Biochemist: The target is ribonuclease H from Micrococcales, possibly just one domain of it.

Target sequence: MTAAPGNPPAPHGLHHVELWVPVHERTLGPWGWLLGRLGYACTSTWADGSRWDLGDTYLVLESGPDVQPVPHDRVRPGVNHLAFWAGAPGDVDTLMRDAVGRGWQPLFADRYPHAGGPDHYAGYLEDGDGFEVELVAAPEVVTPRPAA

Starting minibinder sequence: KITIEFDEDGIVEIKIELDKDGDGKEPKLEEDDDNVILTFPNGEEVEVDKDIIELELDEDGDEATLKISQEDASVLIGDLAYAADQNNLKFQLV

Predicted starting complex, target first:
Amino acid sequence: MTAAPGNPPAPHGLHHVELWVPVHERTLGPWGWLLGRLGYACTSTWADGSRWDLGDTYLVLESGPDVQPVPHDRVRPGVNHLAFWAGAPGDVDTLMRDAVGRGWQPLFADRYPHAGGPDHYAGYLEDGDGFEVELVAAPEVVTPRPAA
Amino acid sequence: KITIEFDEDGIVEIKIELDKDGDGKEPKLEEDDDNVILTFPNGEEVEVDKDIIELELDEDGDEATLKISQEDASVLIGDLAYAADQNNLKFQLV
């Protein structure tokens, strides 16, 4: 993929993810709270679903007649969890604290914030339907020091 | 009951049925100088800055309509959806 001079770069990365959930109305509160705090915009809704956009990527939360109304099982082959950029380490701390009252439970609390490794600042949450998310701190932007 | 409708102009219209009879089954709406505050039956408050919404109340005070840009609406939608679920109120997307 090569852009000619003067053309905007093509988008890259994931275009979207559809998350099929047992009951959209129940999912909308915890996920809407979280996605809104992460900077997603709810750009459309329908009877059993919603679309949440950030930049060139979007998420769909959806239930309906083809979705089996059972909890998600993270240990079956498929998606274990989704990970989101969640700001600075302090922003991650704030989200992790506030999420408890919003339908989320922390996972791996005894290893917070380095459950994913010593150089990985992140928190892990599970909703009431067994979906897991990871909130990852952005790398700090280091301004080079002027020469002494 | 809370109803969310997206229009084509990038405005989200939120209609909220309010506690009419004083029986505590719907949210109550209050305003101060800076904010609109919805208090749900379980005591949860959802607060929104007046600078980002237009508020209309119907003549009987039974229903509030909040108009908010799609860009500003996401946190409010999530907060209202969670509060409605916790209070067994219908949350309808149109």
């Amino acid at each position: 993929m090569t852009a000619a001079p003067g053309n905007p770069p093509a988008p890259h990365g994931l275009h979207h993810v559809e998350l099929w959930v047992p009951v959209h109305e129940r999912t909308l509160g915890p996920w809407g709270w979280l996605l809104g705090r992460l900077g997603y915009a709810c750009t459309s809704t329908w009877a059993d679903g919603s679309r949440w956009d950030l930049g060139d990527t979007y998420l769909v939360l959806e239930s309906g007649p083809d979705v089996q109304p059972v909890p998600h099982d993270r240990v079956r082959p498929g998606v274990n969890h989704l990970a989101f950029w969640a700001g600075a380490p302090g922003d991650v701390d704030t989200l992790m604290r506030d999420a408890v009252g919003r339908g989320w439970q922390p996972l791996f609390a005894d290893r917070y914030p380095h459950a994913g490794g010593p150089d990985h600042y992140a928190g892990y949450l599970e909703d009431g339907d067994g979906f897991e998310v990871e909130l990852v701190a952005a790398p700090e932007v280091v301004t080079p020091r002027p020469a002494a | 009951k809370i109803t969310i409708e997206f229009d084509e102009d990038g405005i989200v219209e939120i209609k909220i049925e309010l506690d009419k009879d004083g029986d505590g089954k719907e949210p109550k709406l209050e305003e101060d100088d800076d904010n609109v505050i919805l208090t749900f039956p379980n005591g949860e408050e959802v607060e929104v800055d007046k600078d980002i919404i237009e508020l209309e109340l119907d003549e009987d005070g039974d229903e509030a309509t909040l108009k908010i840009s799609q860009e500003d609406a996401s946190v409010l939608i999530g907060d209202l959806a969670y509060a409605a679920d916790q209070n067994n109120l219908k949350f309808q997307l149109v």

Structural biologist: The structures and binding outcomes here are all computer predictions, not measurements.

Biochemist: The first candidate is Ile77Ser, in the binder's first helix, where isoleucine rests against the target's Cys42. Would it outcompete the starting design, our baseline?

Structural biologist: No, it is predicted to lose. Serine hardly reaches Cys42 and the pose shifts: the binder's Ser74 moves toward the target's Gly36, while its Gln70 leaves the target's Thr43. A larger hydrophobic side chain probably helps seat the helix.

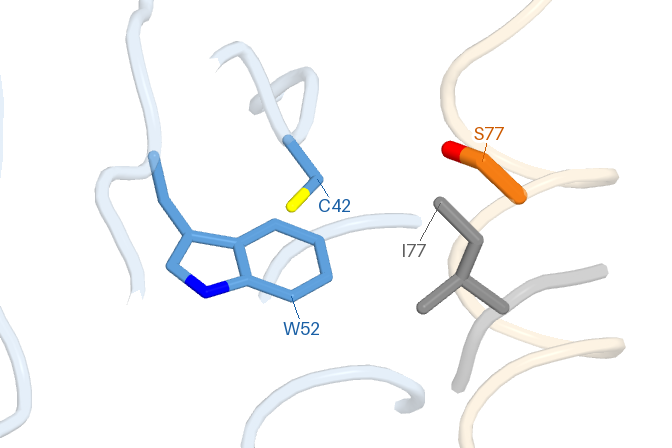
Ile77Ser beside the target's Cys42 and Trp52, with the old side chain gray, the new one orange and target residues blue. In every panel, a dashed line is a polar contact in that particular model; only those that persist from model to model count as bonds in the text.

Biochemist: The binder's Val75 lies against the target's Gly36. Its Phe91, on a strand, touches the target's Leu28 and Glu25, with a backbone hydrogen bond to the latter. Would Val75His with Phe91Lys disrupt binding?

Structural biologist: No, predicted binding looks undisturbed, and the baseline stays. His75 leans on the target's Arg37. Lys91 gives up Leu28 and the backbone bond but forms a salt bridge with Glu25. Gains may offset losses, though the replacements can't be judged separately.

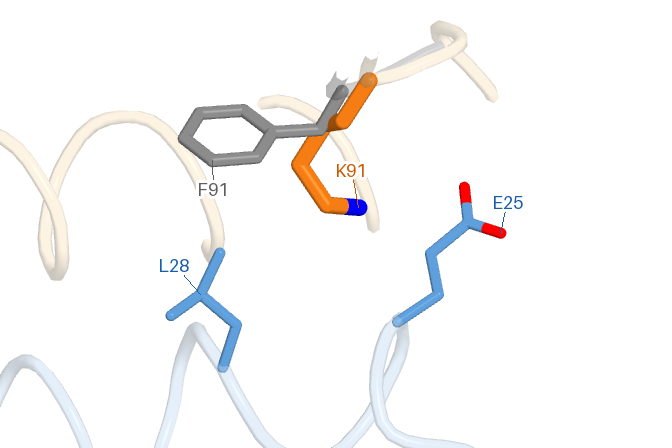
Phe91Lys with the target's Glu25 and Leu28.

Biochemist: Phe6, in a binder loop, covers the target's Cys42, Thr43 and Thr45. After Phe6Ala, does the binder attach better?

Structural biologist: Yes, it is modelled as attaching better, and this becomes the baseline. Alanine only grazes that strand, but the backbone of the binder's Val94 gains a hydrogen bond to the target's Thr45. Removing the ring may let the backbones settle closer.

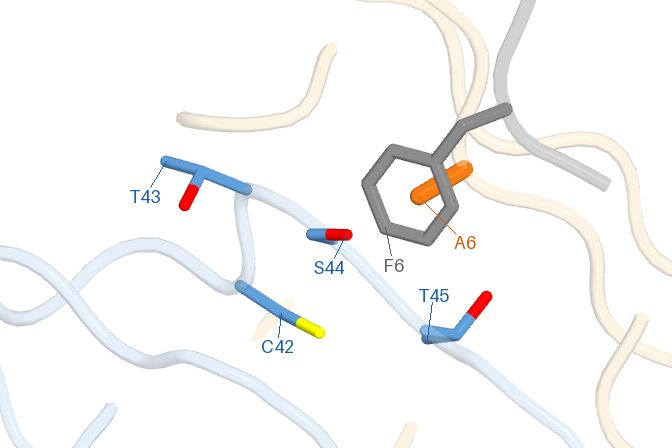
Phe6Ala along the target strand from Cys42 to Thr45.

Biochemist: The binder's helical Ser74 now hydrogen-bonds to the backbone of the target's Tyr40 and touches its Trp52. Is Ser74Glu harmful or helpful?

Structural biologist: Very harmful, the prediction suggests. No reliable bound arrangement emerges, so there are no new contacts to read. A long, charged side chain may not fit where the helix runs so near the target's backbone.

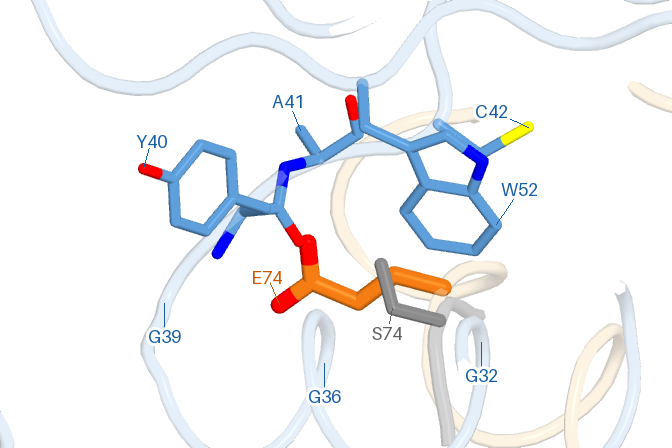
Ser74Glu among target residues including Gly36, Tyr40, Cys42 and Trp52.

Biochemist: What is the expected effect of Ser74Asn, a neutral replacement for that same serine beside the target's Tyr40 and Trp52?

Structural biologist: It is expected to diminish binding greatly, again without a dependable pose. Asparagine is uncharged and can hydrogen-bond, so charge alone cannot explain both results. I infer that the site needs serine's small size or the exact placement of its hydroxyl.

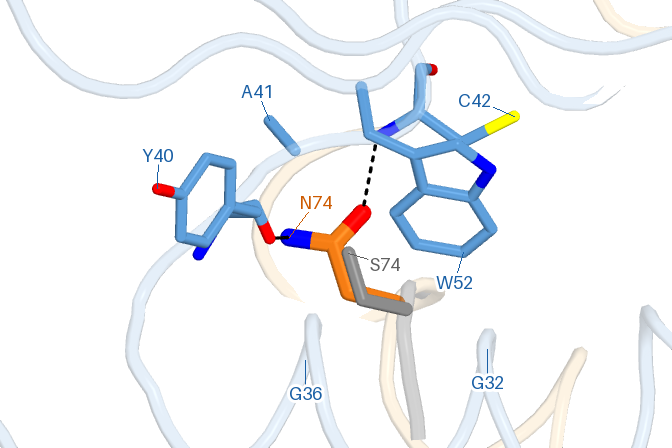
Ser74Asn near the target's Tyr40, Ala41, Cys42 and Trp52.

Biochemist: Rate Asp62Asn together with Tyr82Lys. The binder's Asp62 is in a loop with no lasting target contact, while its helical Tyr82 spreads over the target's Gly29, Pro30 and Gly101 through Gly103.

Structural biologist: Beneficial, by prediction, and both enter the baseline. Asn62 still has no steady partner, and Lys82 just brushes the target's Gly29 and Gly101. The binder's Ala6 gains a backbone-to-backbone hydrogen bond with the target's Thr45 and packs against its Cys42. The binder's Leu93 reaches the target's His24, while its Ile77 leaves the target's Leu28. The binder may be settling toward the strand, but neither replacement can take the credit alone.

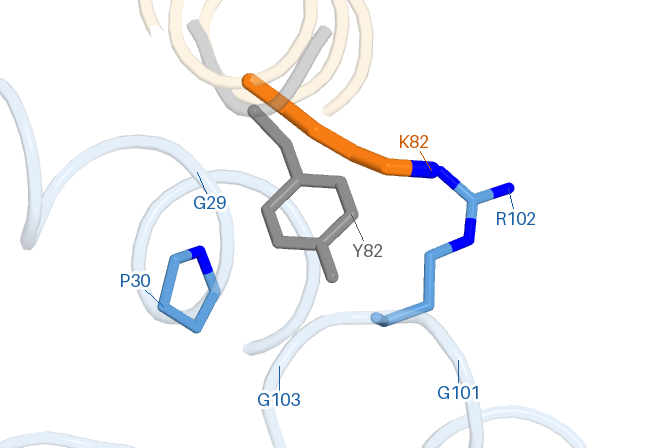
Tyr82Lys with the target's Gly29, Pro30 and Gly101 through Gly103.

Biochemist: The binder's helical Gly78 skims the target's Leu28, Gly29, Gly32 and Trp33. Its Leu93, on the last strand, contacts the target's His24, Leu28 and Thr45. Would Gly78Leu with Leu93Asn outcompete the baseline?

Structural biologist: No, it is predicted to lose badly, with no trustworthy placement on the target. Leucine might crowd the close approach that glycine allows, or asparagine might suit the site at 93 poorly. This pair can't tell us which.

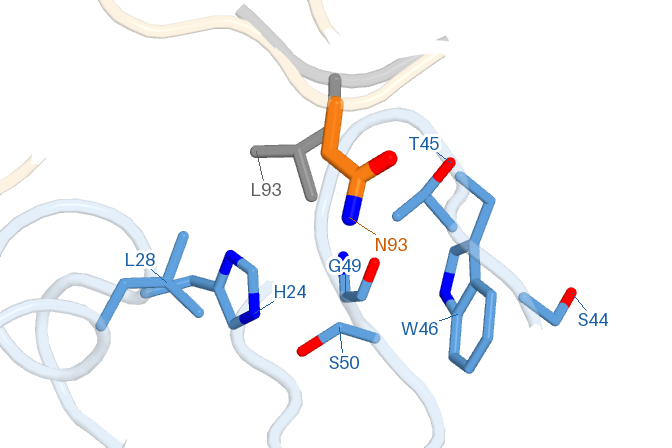
Leu93Asn overlaid on the baseline pose, near the target's His24, Leu28, Thr45, Trp46 and Gly49.

Biochemist: In this baseline, the binder's helical Asp79 forms a salt bridge with the target's Arg102. Would Asp79Glu disrupt binding?

Structural biologist: Yes, computed binding is severely disrupted. Glutamate keeps the same salt bridge, so the contacts don't explain the drop. Its extra methylene may make the pairing more strained or more costly to hold still.

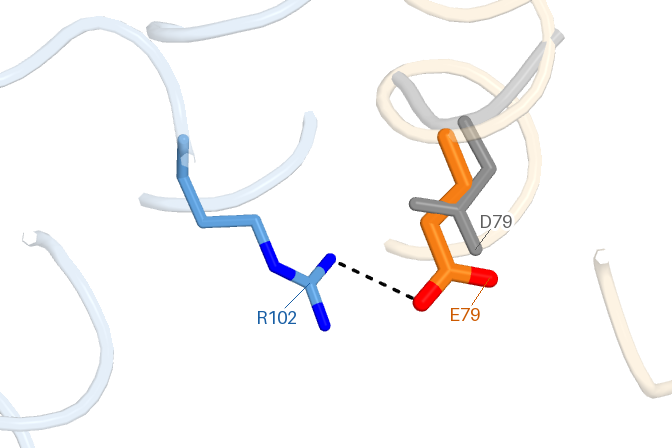
Asp79Glu with the target's Arg102.

Biochemist: Back to the binder's Leu93, against the target's His24, Leu28 and Thr45. Does the binder attach better after Leu93Thr?

Structural biologist: Yes, far better in the prediction, so this is the new baseline. Threonine lets go of Leu28, keeps His24 and Thr45, and hydrogen-bonds to the backbone of the target's Trp46 and Gly49. It probably suits this spot because its methyl can pack while its hydroxyl satisfies backbone groups that leucine's side chain cannot.

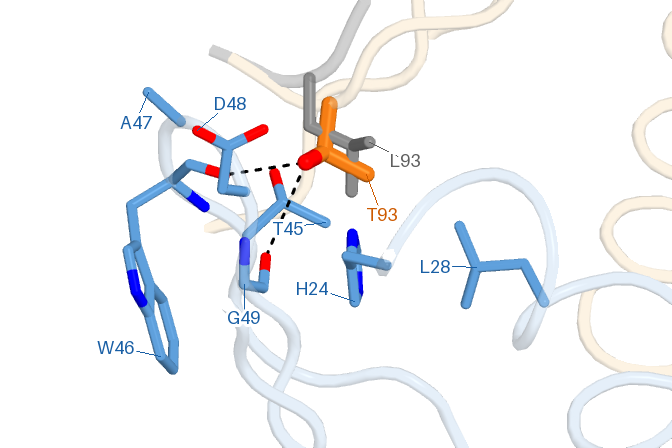
Leu93Thr with the target's His24, Leu28 and Thr45 through Gly49.

Biochemist: On the binder's helix, Glu71 grazes the target's Ala41, and Ala81 sits against the target's Leu28. Is Glu71Asp with Ala81Glu harmful or helpful?

Structural biologist: Strongly harmful, as modelled, and no convincing complex forms. Pressing a carboxylate against leucine is a plausible cause, but aspartate also favors helices less than glutamate does, and the two effects aren't separated.

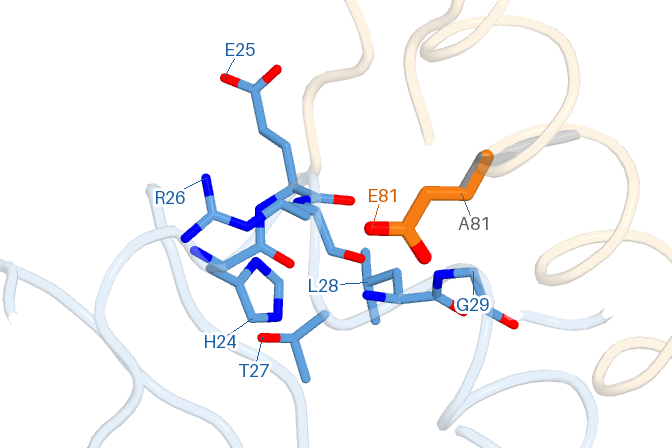
Ala81Glu overlaid on the baseline pose, beside the target's His24 through Gly29.

Biochemist: With Thr93 in place, the binder's Asp79 still pairs with the target's Arg102. What is the expected effect of Asp79Glu now?

Structural biologist: It is expected to diminish binding, though less drastically than before. The salt bridge again survives. Seeing a loss in both backgrounds suggests that side-chain length matters even when the charge is unchanged.

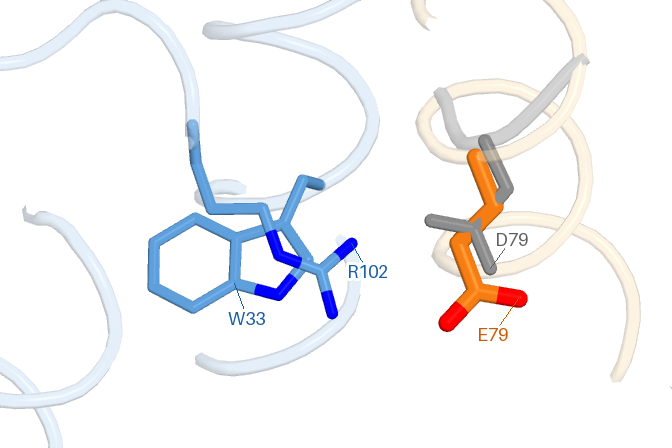
Asp79Glu with the target's Trp33 and Arg102.

Biochemist: Ile4, on the binder's first strand, makes only glancing contact with the target's Thr45. How do you rate Ile4Leu?

Structural biologist: Neutral, most likely, on these predictions, so isoleucine stays. Leucine packs against Thr45, and the binder's Thr93 adds a hydrogen bond to the backbone of the target's Asp48. Extra contacts evidently need not improve a design.

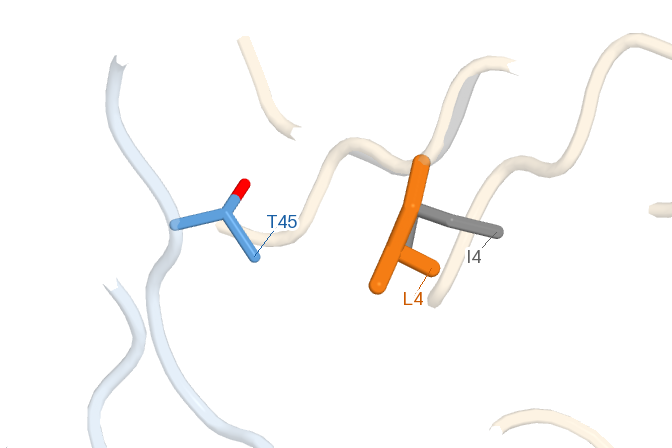
Ile4Leu with the target's Thr45.

Biochemist: The binder's loop residue Asp7 just brushes the target's Thr43. Would Asp7Gln outcompete the baseline?

Structural biologist: Plausibly not; they are predicted to be evenly matched, and the baseline stands. Glutamine finds no regular partner. The binder's Ala6 packs against the target's Thr43 and Thr45 but loses its backbone-to-backbone bond with Thr45, perhaps an even trade.

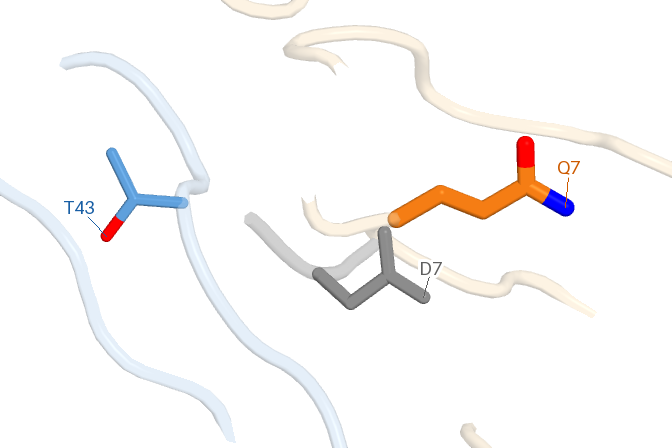
Asp7Gln with the target's Thr43.

Biochemist: The ring of the binder's Phe91 now lies on the target's Leu28. Would Phe91Asn disrupt binding?

Structural biologist: Yes, predicted binding is heavily disrupted, and no reliable pose remains. Short, polar asparagine probably cannot cover that hydrophobic patch. Lysine was tolerated here alongside Val75His in the starting design, perhaps because its long chain could reach a compensating partner in the target's Glu25.

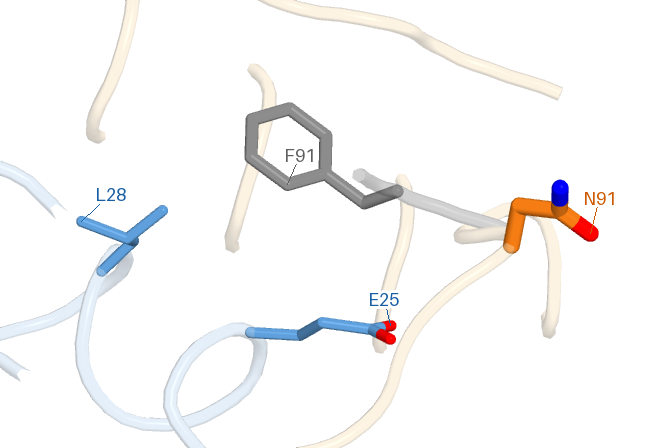
Phe91Asn overlaid on the baseline pose, with the target's Glu25 and Leu28.

Biochemist: Asp79Gln removes the charge from the binder residue that pairs with the target's Arg102. Does the binder attach better afterward?

Structural biologist: No, it is computed to attach much less well. The salt bridge disappears and glutamine scarcely meets Arg102. The binder's Phe91 gains packing and a backbone hydrogen bond with the target's Glu25, apparently too little to compensate. Together with the glutamate results, this suggests that position 79 needs both negative charge and a short reach.

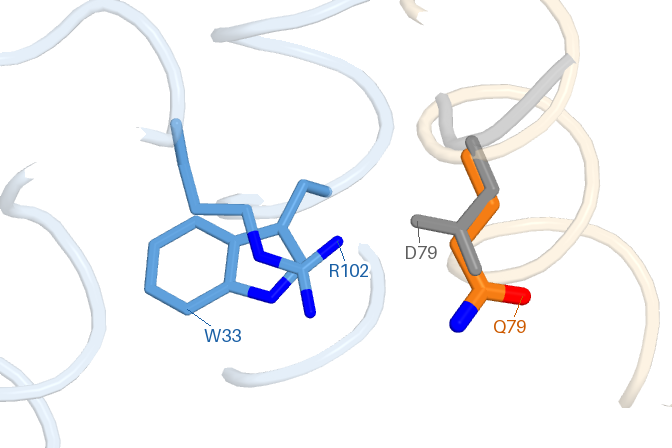
Asp79Gln with the target's Trp33 and Arg102.

Biochemist: Asp21 sits in a binder loop without any persistent target contact. Is Asp21Lys harmful or helpful?

Structural biologist: Neither, the prediction suggests, so it isn't kept. Lysine makes no steady contact either, and the position is probably too far from the interface for the charge reversal to matter.

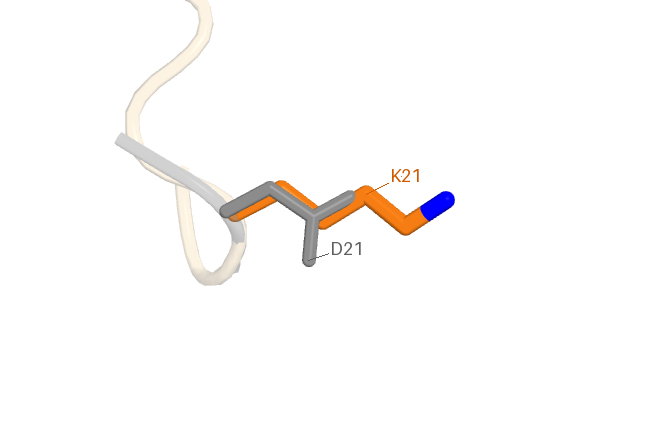
Asp21Lys, with no target residue near enough to be drawn.

Biochemist: The binder's Ala6 nestles against the target's Cys42 and Ser44, and its backbone hydrogen-bonds with the target's Thr45. What is the expected effect of Ala6Ser?

Structural biologist: Essentially none is expected, and alanine stays. Serine preserves those contacts and adds a hydrogen bond to the backbone of Cys42. That bond may only repay the cost of taking water away from the hydroxyl. Since phenylalanine fared worse than alanine, smallness seems to be what counts.

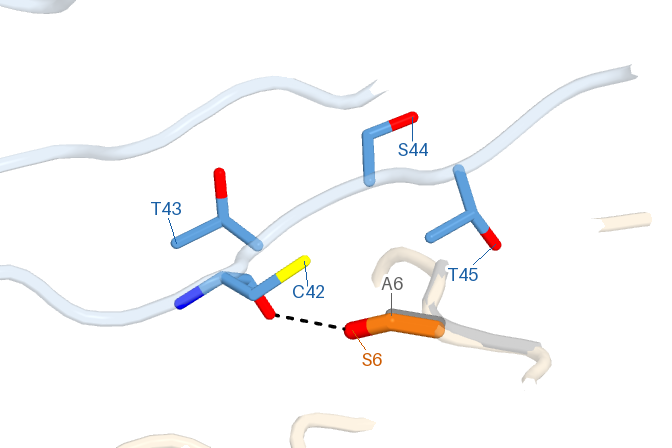
Ala6Ser along the target's Cys42 through Thr45.

Biochemist: The binder's helical Gln70 lies against the target's Cys42 and Thr43 and hydrogen-bonds to the backbone of Thr43. Rate Gln70Asp.

Structural biologist: Neutral, by prediction, leaving the baseline unchanged. The shorter aspartate touches the target's Ala41 instead, and the binder's Ala6 leaves Cys42. Meanwhile the binder's Glu8 gains a backbone-to-backbone bond with Thr43 and packs against the target's Ser44, which may make up for the losses.

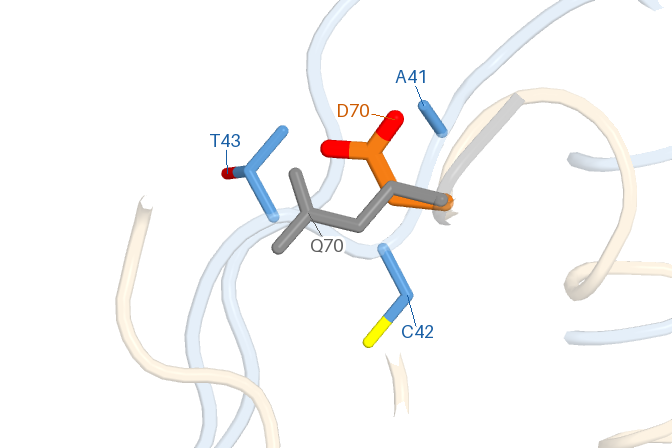
Gln70Asp with the target's Ala41, Cys42 and Thr43.

Biochemist: Which design comes out best overall?

Structural biologist: The one carrying Phe6Ala, Asp62Asn, Tyr82Lys and Leu93Thr. It is predicted to bind far better than the starting design, with a confidently modelled interface.

Its sequence is: KITIEADEDGIVEIKIELDKDGDGKEPKLEEDDDNVILTFPNGEEVEVDKDIIELELDEDGNEATLKISQEDASVLIGDLAKAADQNNLKFQTV

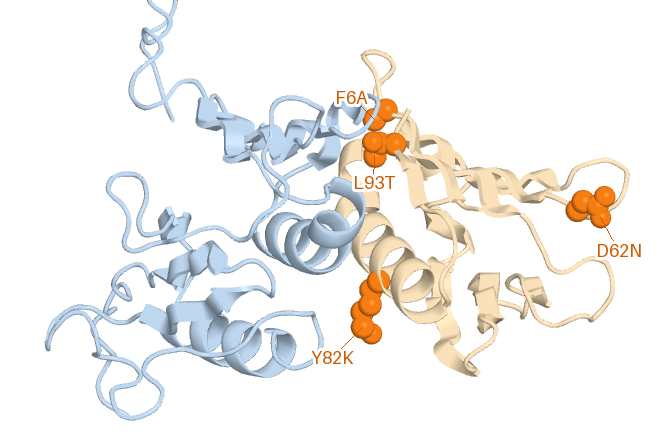
The whole final complex, with the target pale blue, the binder pale orange and side chains that differ from the start as orange spheres.

Biochemist: So what does this target want from a binder?

Structural biologist: The predictions favor a close fit to the target's backbone from Tyr40 to Gly49. That calls for a small residue at binder position 6, alanine or serine, and serine at 74 to bond with Tyr40. At 93 they favor threonine, which combines packing with hydrogen bonds to the target's Trp46 and Gly49, while the backbone of the binder's Val94 engages the target's Thr45.

They also favor hydrophobic cover, with the binder's Ile77 on the target's Cys42 and Trp52, and its Phe91 on the target's Leu28. The favored partner for the target's Arg102 is aspartate at binder position 79. Binder positions 4, 7, 21 and 70 tolerate the replacements tried.

The predictions argue against bulk at binder positions 6 and 74, a small polar residue at 77 or 91, and a longer or uncharged one at 79. Keeping the binder's Gly78 and Ala81 small looks prudent, although that evidence comes only from paired replacements.